Q: The target is 3-oxoacyl-[acyl-carrier-protein] reductase from Mycena: MPKGIALITGAAQGLGKAIALRLADDGFDVALNDLPAQADKLLEVVGEIKAKGRLSSSHLADVTVEEQVSAMITEVVQVYDGIDVMIANAGGGQVGQTYGHVGD

The starting nanobody, numbered sequentially, is: QVQLVESGGGSVQPGGSLRLSCVVSGYTSSIYVMGWFRQVPGKGLEWVSGIILSRDTAYYADSVKGRFTISQDNAKNTVYLQMNSLKPEDTAMYYCAASRTDTTSDRGYDYWGKGTQVTVSS

Predicted complex (target, then binder):
């Protein structure tokens, strides 16, 4: 039923939030990542996506730490049975990167 | 346990109006998003409208935008769906659903009502 499953890093505010909400409007279910310090803001974005009629979840991780990225991807794949789009928005200078589907 | 009970369904002519109610009971403190869904027999669930309770912010499917209004009364733990300018295509079982905030990996709606039937026909 969804167009696909997207994972957006740095999604609690700014460009990451805007991308996540637009993907939800376009028919994607959206997994959201940000730092633990942003947990409350991230849950607000999750709620907005759910209120728009899509599935969403929050995943707290520091994307500069390889082990945390690996654990987050594993968790998202378990929850959604794959990832169709990954937008690596967190961190400087690398806005809007996309990756192909990541399966089980 | 959280329980959701819908009411207000019925039969109306095209162009008519109905107001659905969804009363929430039980452990409601963690409920932050509520929505209305509908289902025609033999078809999948269709999202109709959703509301973020803390912000009173509402969203609508394109098919109902401008005709339906979701609202809340926090004092009564109730969410409403005002349905105006009803069309035969709006005929469906309407379900209320609610989502919690007390986990970090929650992807969908946790609680669902049993539904209330809306029938729009001449």
């Amino acid at each position: 039923m969804p167009k696909g499953i997207a994972l957006i890093t740095g999604a609690a505010q700014g460009l990451g939030k805007a991308i996540a909400l637009r993907l939800a409007d376009d028919g994607f279910d959206v997994a959201l990542n940000d730092l633990p310090a942003q947990a409350d803001k991230l849950l607000e974005v999750v709620g907005e996506i759910k209120a728009k009629g899509r599935l969403s979840s929050s995943h707290l991780a520091d994307v500069t730490v390889e082990e945390q990225v690996s654990a987050m991807i594993t968790e998202v794949v378990q929850v959604y049975d794959g990832i169709d789009v990954m937008i690596a928005n967190a961190g400087g200078g690398q806005v809007g990167q996309t990756y192909g589907h990541v399966g089980d | 346990q959280v329980q959701l009970v819908e009411s207000g369904g019925g039969s109306v002519q095209p162009g008519g109006s109905l107001r659905l109610s969804c009363v929430v009971s039980g452990y409601t403190s963690s409920i932050y998003v509520m929505g209305w869904f509908r289902q025609v027999p033999g078809k999948g669930l269709e999202w109709v409208s959703g509301i973020i309770l803390s912000r009173d912010t509402a969203y609508y499917a394109d098919s109902v935008k401008g005709r339906f209004t979701i609202s809340q009364d926090n004092a009564k733990n109730t969410v409403y769906l005002q349905m105006n300018s009803l069309k035969p295509e709006d005929t469906a079982m309407y379900y209320c659903a609610a989502s919690r905030t007390d986990t970090t990996s929650d992807r969908g709606y946790d609680y669902w009502g049993k539904g209330t039937q809306v029938t729009v026909s001449s």

A: All structures and outcomes here are computed predictions, not measurements.

Q: What does glutamine in place of the binder's Tyr109 do?

A: This CDR3 tyrosine rests against target Lys50 and hydrogen-bonds to its backbone. The mutant is a poorer predicted binder. Glutamine only grazes Lys50, and three other interface hydrogen bonds disappear, suggesting the ring steadies the loop.

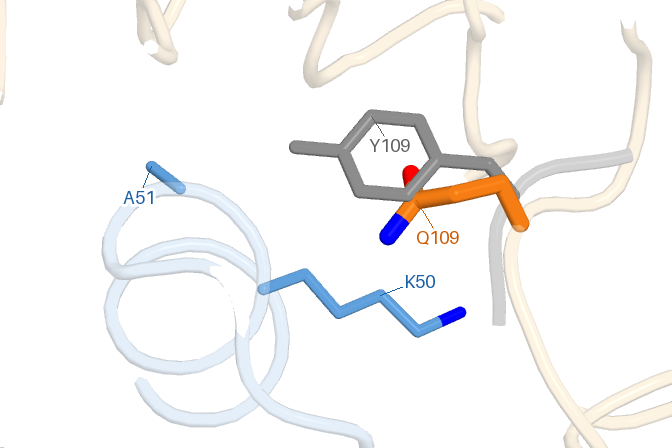
Glutamine (orange) in place of Tyr109 (gray), with target Lys50 and Ala51 (blue). Only one of the repeated predictions is pictured each time, with dashes for its possible hydrogen bonds; a bond that most other predictions lack is treated as absent in the text.

Q: What about isoleucine in place of Tyr32, tyrosine in place of Gly50 and lysine in place of Arg55?

A: Tyr32 in CDR1 contacts target Gly47; in CDR2, Gly50 brushes target Ala51 and Arg55 salt-bridges target Glu44. A much weaker binder is expected. No reliable complex emerges; tyrosine may crowd position 50, but that mutation isn't isolated.

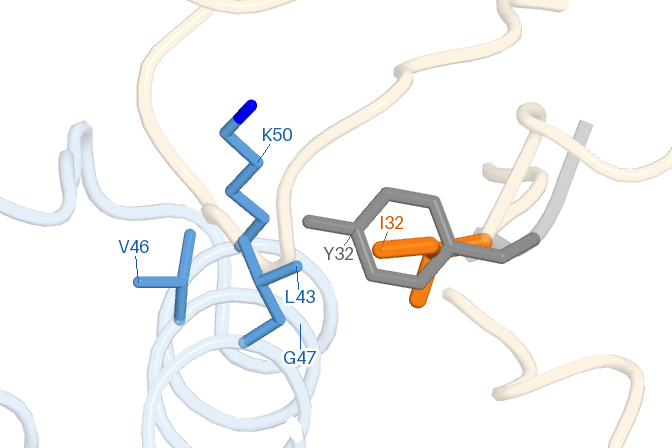
Isoleucine in place of Tyr32, overlaid on the parent's pose near target Gly47.

Q: And phenylalanine in place of Arg100, serine in place of Asp102, valine in place of Thr103 and glutamate in place of Asp106?

A: The first two lack steady contacts, Thr103 brushes target Leu43, and Asp106's backbone hydrogen-bonds to target Lys50. The combination is predicted to be harmful. Valine and glutamate only graze the target, and losing that bond may contribute.

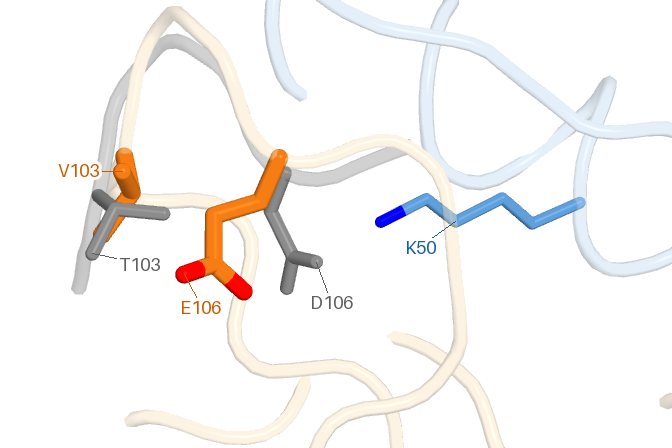
Glutamate in place of Asp106 and valine in place of Thr103, with target Lys50.

Q: Phenylalanine in place of Tyr109?

A: Removing the hydroxyl that bonds to target Lys50 is predicted to be harmless, though the parent keeps tyrosine. Phenylalanine still lies against Lys50, unlike glutamine, so the ring appears to matter most.

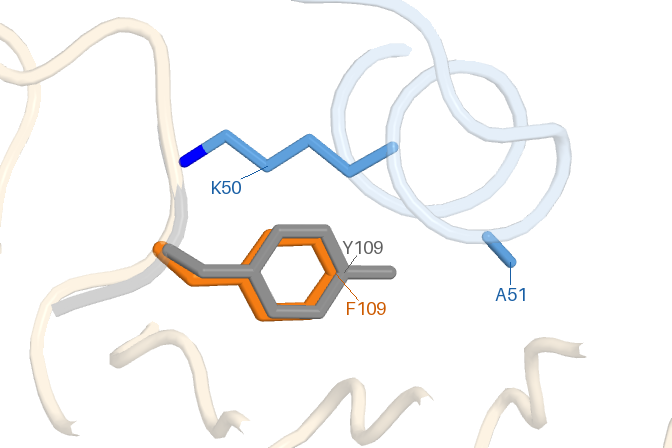
Phenylalanine in place of Tyr109, with target Lys50 and Ala51.

Q: Serine in place of Val33, threonine in place of Arg55, proline in place of Thr104 and glutamate in place of Asp106?

A: Val33 sits against target Gly47, Lys50 and Ala51; the others bond to target Glu44, Ser58 and Lys50, respectively. This is a far poorer predicted binder. It has no dependable placement, so contacts can't identify the cause.

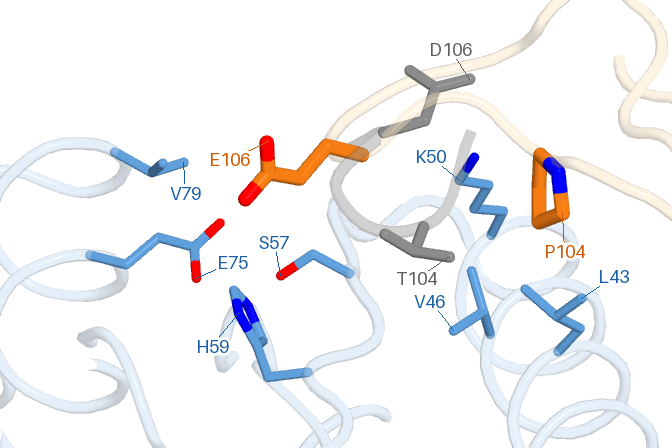
Glutamate in place of Asp106 and proline in place of Thr104, with target Lys50 and Ser57.

Q: Suppose those last three mutations come instead with aspartate in place of Tyr109?

A: Val33 stays, while the ring against target Lys50 goes. The mutant is expected to be a weaker binder than the parent. All four new residues lack steady contacts and two further hydrogen bonds vanish, suggesting CDR3 loosens.

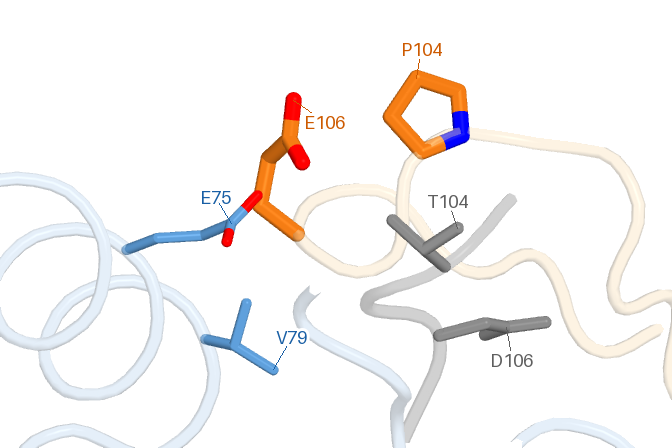
Glutamate in place of Asp106 and proline in place of Thr104, with the parent overlaid on the mutant's pose near target Glu75 and Val79.

Q: Just alanine in place of Val33?

A: Trimming this contact with target Gly47, Lys50 and Ala51 is predicted to be very harmful. Alanine scarcely reaches Gly47 and Ala51. Valine's branches probably fill the hollow these small residues leave on the helix.

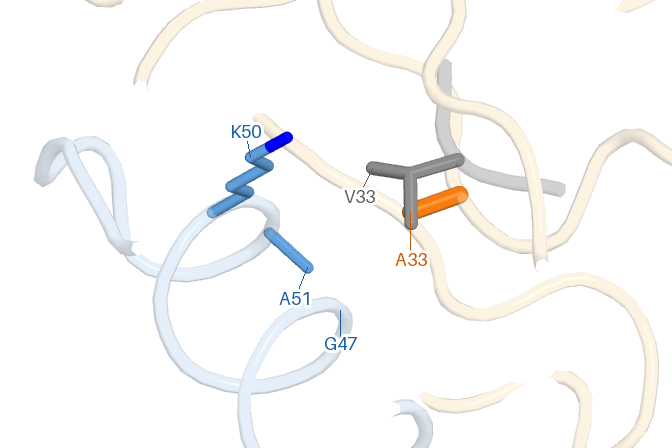
Alanine in place of Val33, with target Gly47, Lys50 and Ala51.

Q: Histidine in place of Tyr32, lysine in place of Arg55 and serine in place of Thr101?

A: The originals meet target Gly47, Glu44 and, faintly, Leu43. The mutant is a better predicted binder and becomes the parent. Lysine salt-bridges target Glu48, though near the like-charged target Lys17, while histidine and serine make only glancing contacts. The new bridge may help, but the contacts don't settle it.

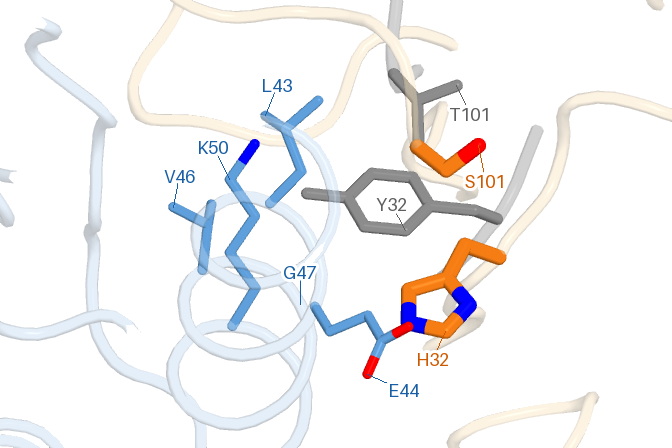
Histidine in place of Tyr32 and serine in place of Thr101, with target Leu43, Glu44 and Gly47.

Q: Phenylalanine in place of Thr104?

A: Thr104 pairs backbones with target Ser58. The mutation is predicted to be harmless but isn't kept. The ring settles against target Ala39, Leu43 and Leu60, perhaps offsetting the lost hydrogen bond with hydrophobic contact.

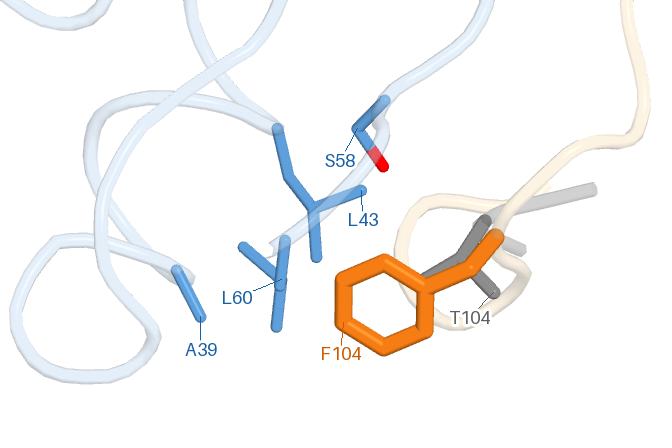
Phenylalanine in place of Thr104, with target Ala39, Leu43, Ser58 and Leu60.

Q: How does proline in place of Arg107 fare?

A: Arg107 lies against target Leu55, Val79 and Tyr80, bonding to the backbones of target Ser56 and Val79. A stronger binder is expected, and proline is carried forward. It retains the Ser56 bond and packing against Val79 and Tyr80; its rigid ring may preshape the loop.

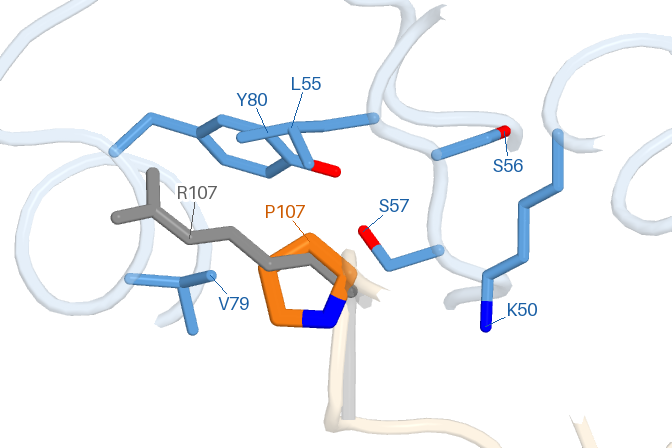
Proline in place of Arg107, with target Ser56, Val79 and Tyr80.

Q: Threonine back in place of Ser101?

A: Serine only skims target Leu43. Predicted binding is unchanged, and serine stays. Threonine skims it too, suggesting this position contributed little to the earlier gain.

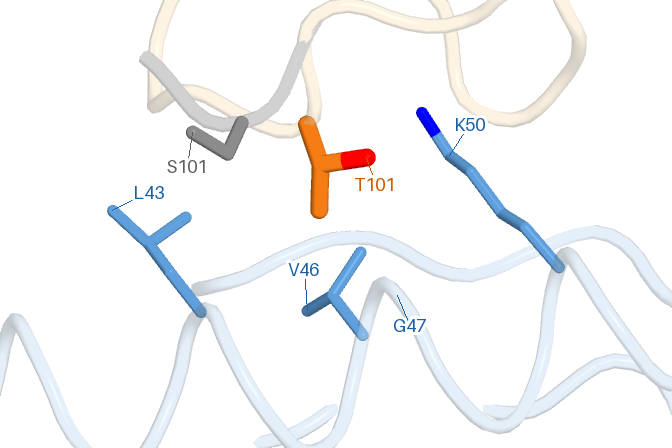
Threonine in place of Ser101, with target Leu43.

Q: Tyrosine in place of His32, asparagine in place of Lys55, tyrosine in place of Ser99 and arginine in place of Ser101?

A: In the current parent, His32 has no steady partner, Lys55 brushes target Glu44, Ser99 hydrogen-bonds to target Lys50, and Ser101 skims target Leu43. The set is predicted to be helpful, giving a new parent.

Tyr99 covers target Val46, Gly47 and Lys50 and bonds to target Leu43's backbone. Arg101 leans on that leucine and salt-bridges target Glu44. Tyr32 meets target Glu44 and Gly47, while Asn55 makes no lasting contact. Fuller coverage of the helix probably explains the joint gain.

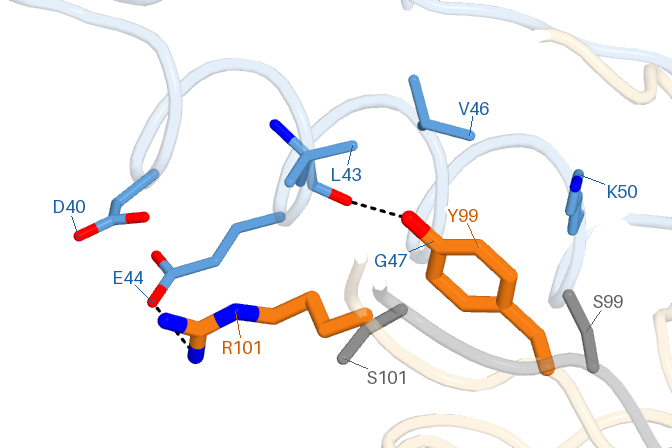
Tyrosine in place of Ser99 and arginine in place of Ser101, with target Leu43, Glu44 and Lys50.

Q: Threonine in place of Arg101, alanine in place of Ser105 and methionine in place of Gly108?

A: Arg101 engages target Leu43 and Glu44, Ser105 has no steady partner, and Gly108's backbone bonds to target Lys50. The set is predicted to be harmless but isn't adopted. The salt bridge goes, alanine grazes the target, and Pro107's backbone bond shifts from target Ser56 to Lys50. Methionine reaches target Leu55, possibly compensating.

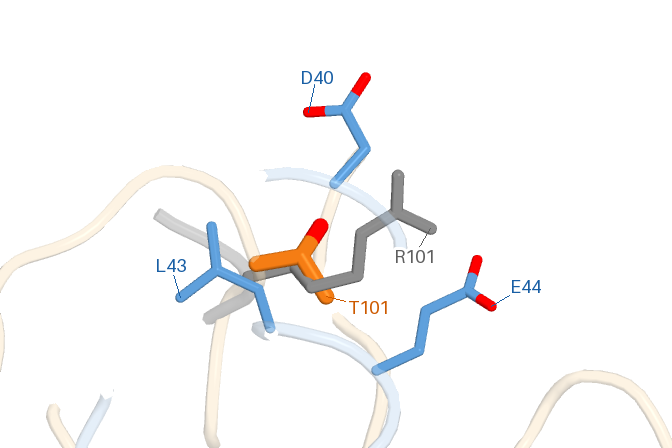
Threonine in place of Arg101, with target Asp40, Leu43 and Glu44.

Q: Phenylalanine in place of Gly50, aspartate in place of Tyr59 and tryptophan in place of Gly108?

A: Gly50 brushes target Ala51, Tyr59 covers target Ala51 and Lys52, and Gly108 bonds to target Lys50. The mutant is expected to be a much weaker binder. No convincing complex forms; added bulk or lost tyrosine packing could be responsible.

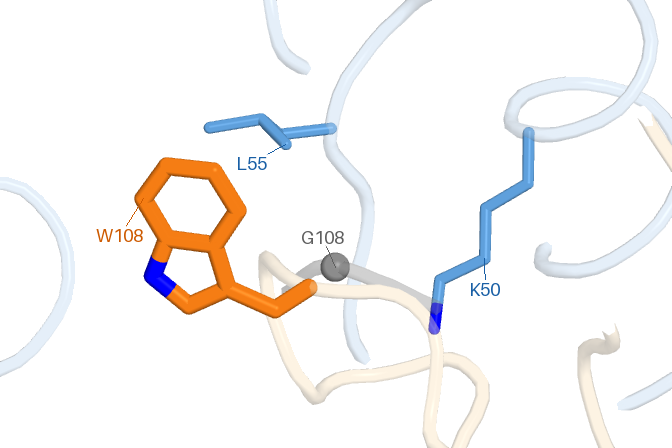
Tryptophan in place of Gly108, overlaid on the parent's pose near target Lys50 and Leu55.

Q: Tyrosine in place of Asp106?

A: Asp106 bonds to target Lys50. Predicted binding stays about level, and aspartate remains. The bond survives, probably because it uses the binder's backbone, so its earlier loss with glutamate may reflect the accompanying mutations.

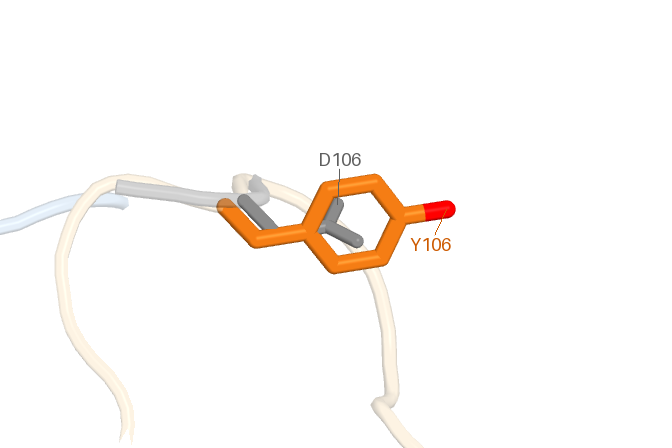
Tyrosine in place of Asp106, with no target residue near enough to draw.

Q: Isoleucine in place of Thr28, threonine in place of Arg101 and arginine in place of Pro107?

A: Thr28 lacks steady contacts, Arg101 engages target Leu43 and Glu44, and Pro107 now meets target Leu55, Ser56, Val79 and Tyr80. Together the mutations are predicted to be harmless; the parent stands. Isoleucine adds no contact and threonine loses the salt bridge, while arginine regains its bond to target Val79, perhaps balancing that loss.

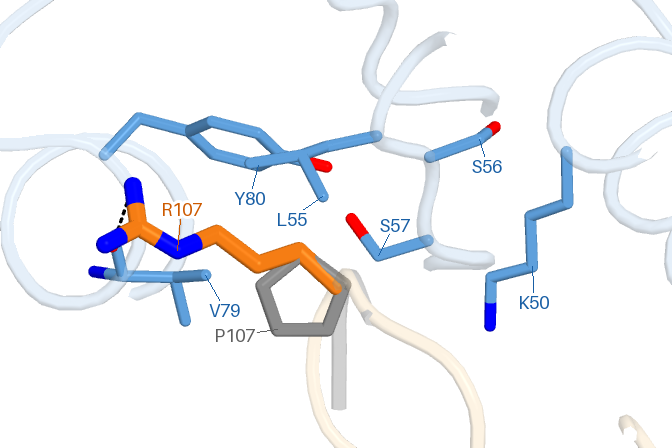
Arginine in place of Pro107, with target Leu55, Ser56, Val79 and Tyr80.

Q: Arginine in place of Tyr32, tryptophan in place of Ile52, glutamine in place of Tyr99 and leucine in place of Gly108?

A: Both tyrosines lie against the helix around target Gly47, Ile52 contacts target Glu48 and Ala51, and Gly108 bonds to target Lys50. The result is a far poorer predicted binder. Its placement is uncertain, plausibly because several helix contacts change at once.

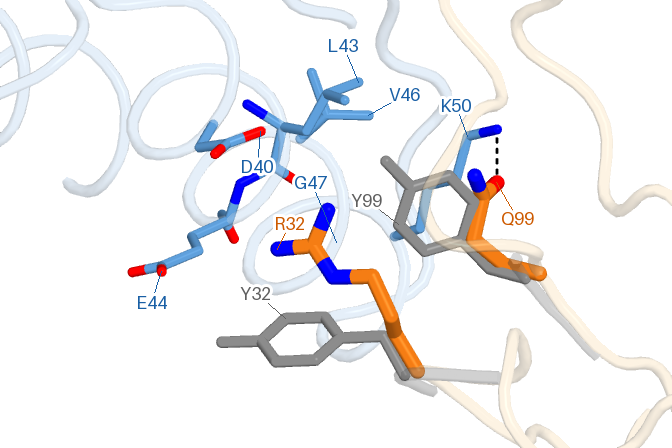
Glutamine in place of Tyr99 and arginine in place of Tyr32, with target Glu44, Gly47 and Lys50.

Q: Which design is best overall?

A: The parent carrying Asn55, Tyr99, Arg101 and Pro107, with Tyr32 restored, is a far better predicted binder than the start: QVQLVESGGGSVQPGGSLRLSCVVSGYTSSIYVMGWFRQVPGKGLEWVSGIILSNDTAYYADSVKGRFTISQDNAKNTVYLQMNSLKPEDTAMYYCAAYRRDTTSDPGYDYWGKGTQVTVSS

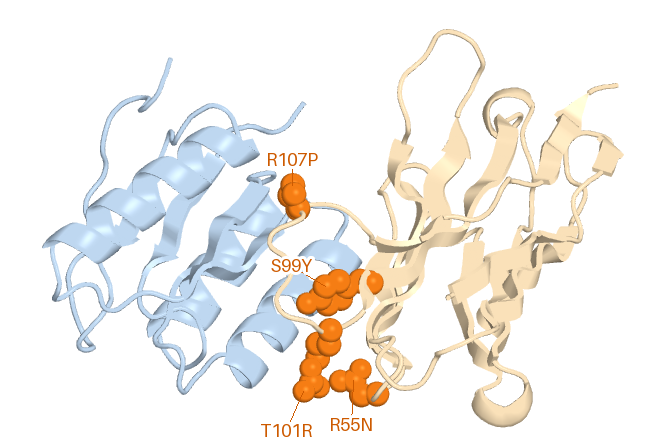
The final complex, with the target pale blue, the binder pale orange and side chains differing from the start as orange spheres.

Q: What does this target want from a binder?

A: The predictions favor close packing along the target helix from Leu43 to Lys52. Single mutations in the binder support branched valine at 33, an aromatic ring at 109 beside target Lys50, and proline at 107 against target Val79 and Tyr80. Binder Tyr32, Tyr99 and Arg101 are supported only as part of a group, and the arginine's salt bridge appears replaceable. Binder Trp47, Ile52 and Tyr59 add hydrophobic packing, while the backbones at 106 and 108 hold target Lys50.

The predictions disfavor shrinking Val33 or losing the ring at 109. Bulky aromatics at binder position 50 also look risky, though they appear only alongside other mutations.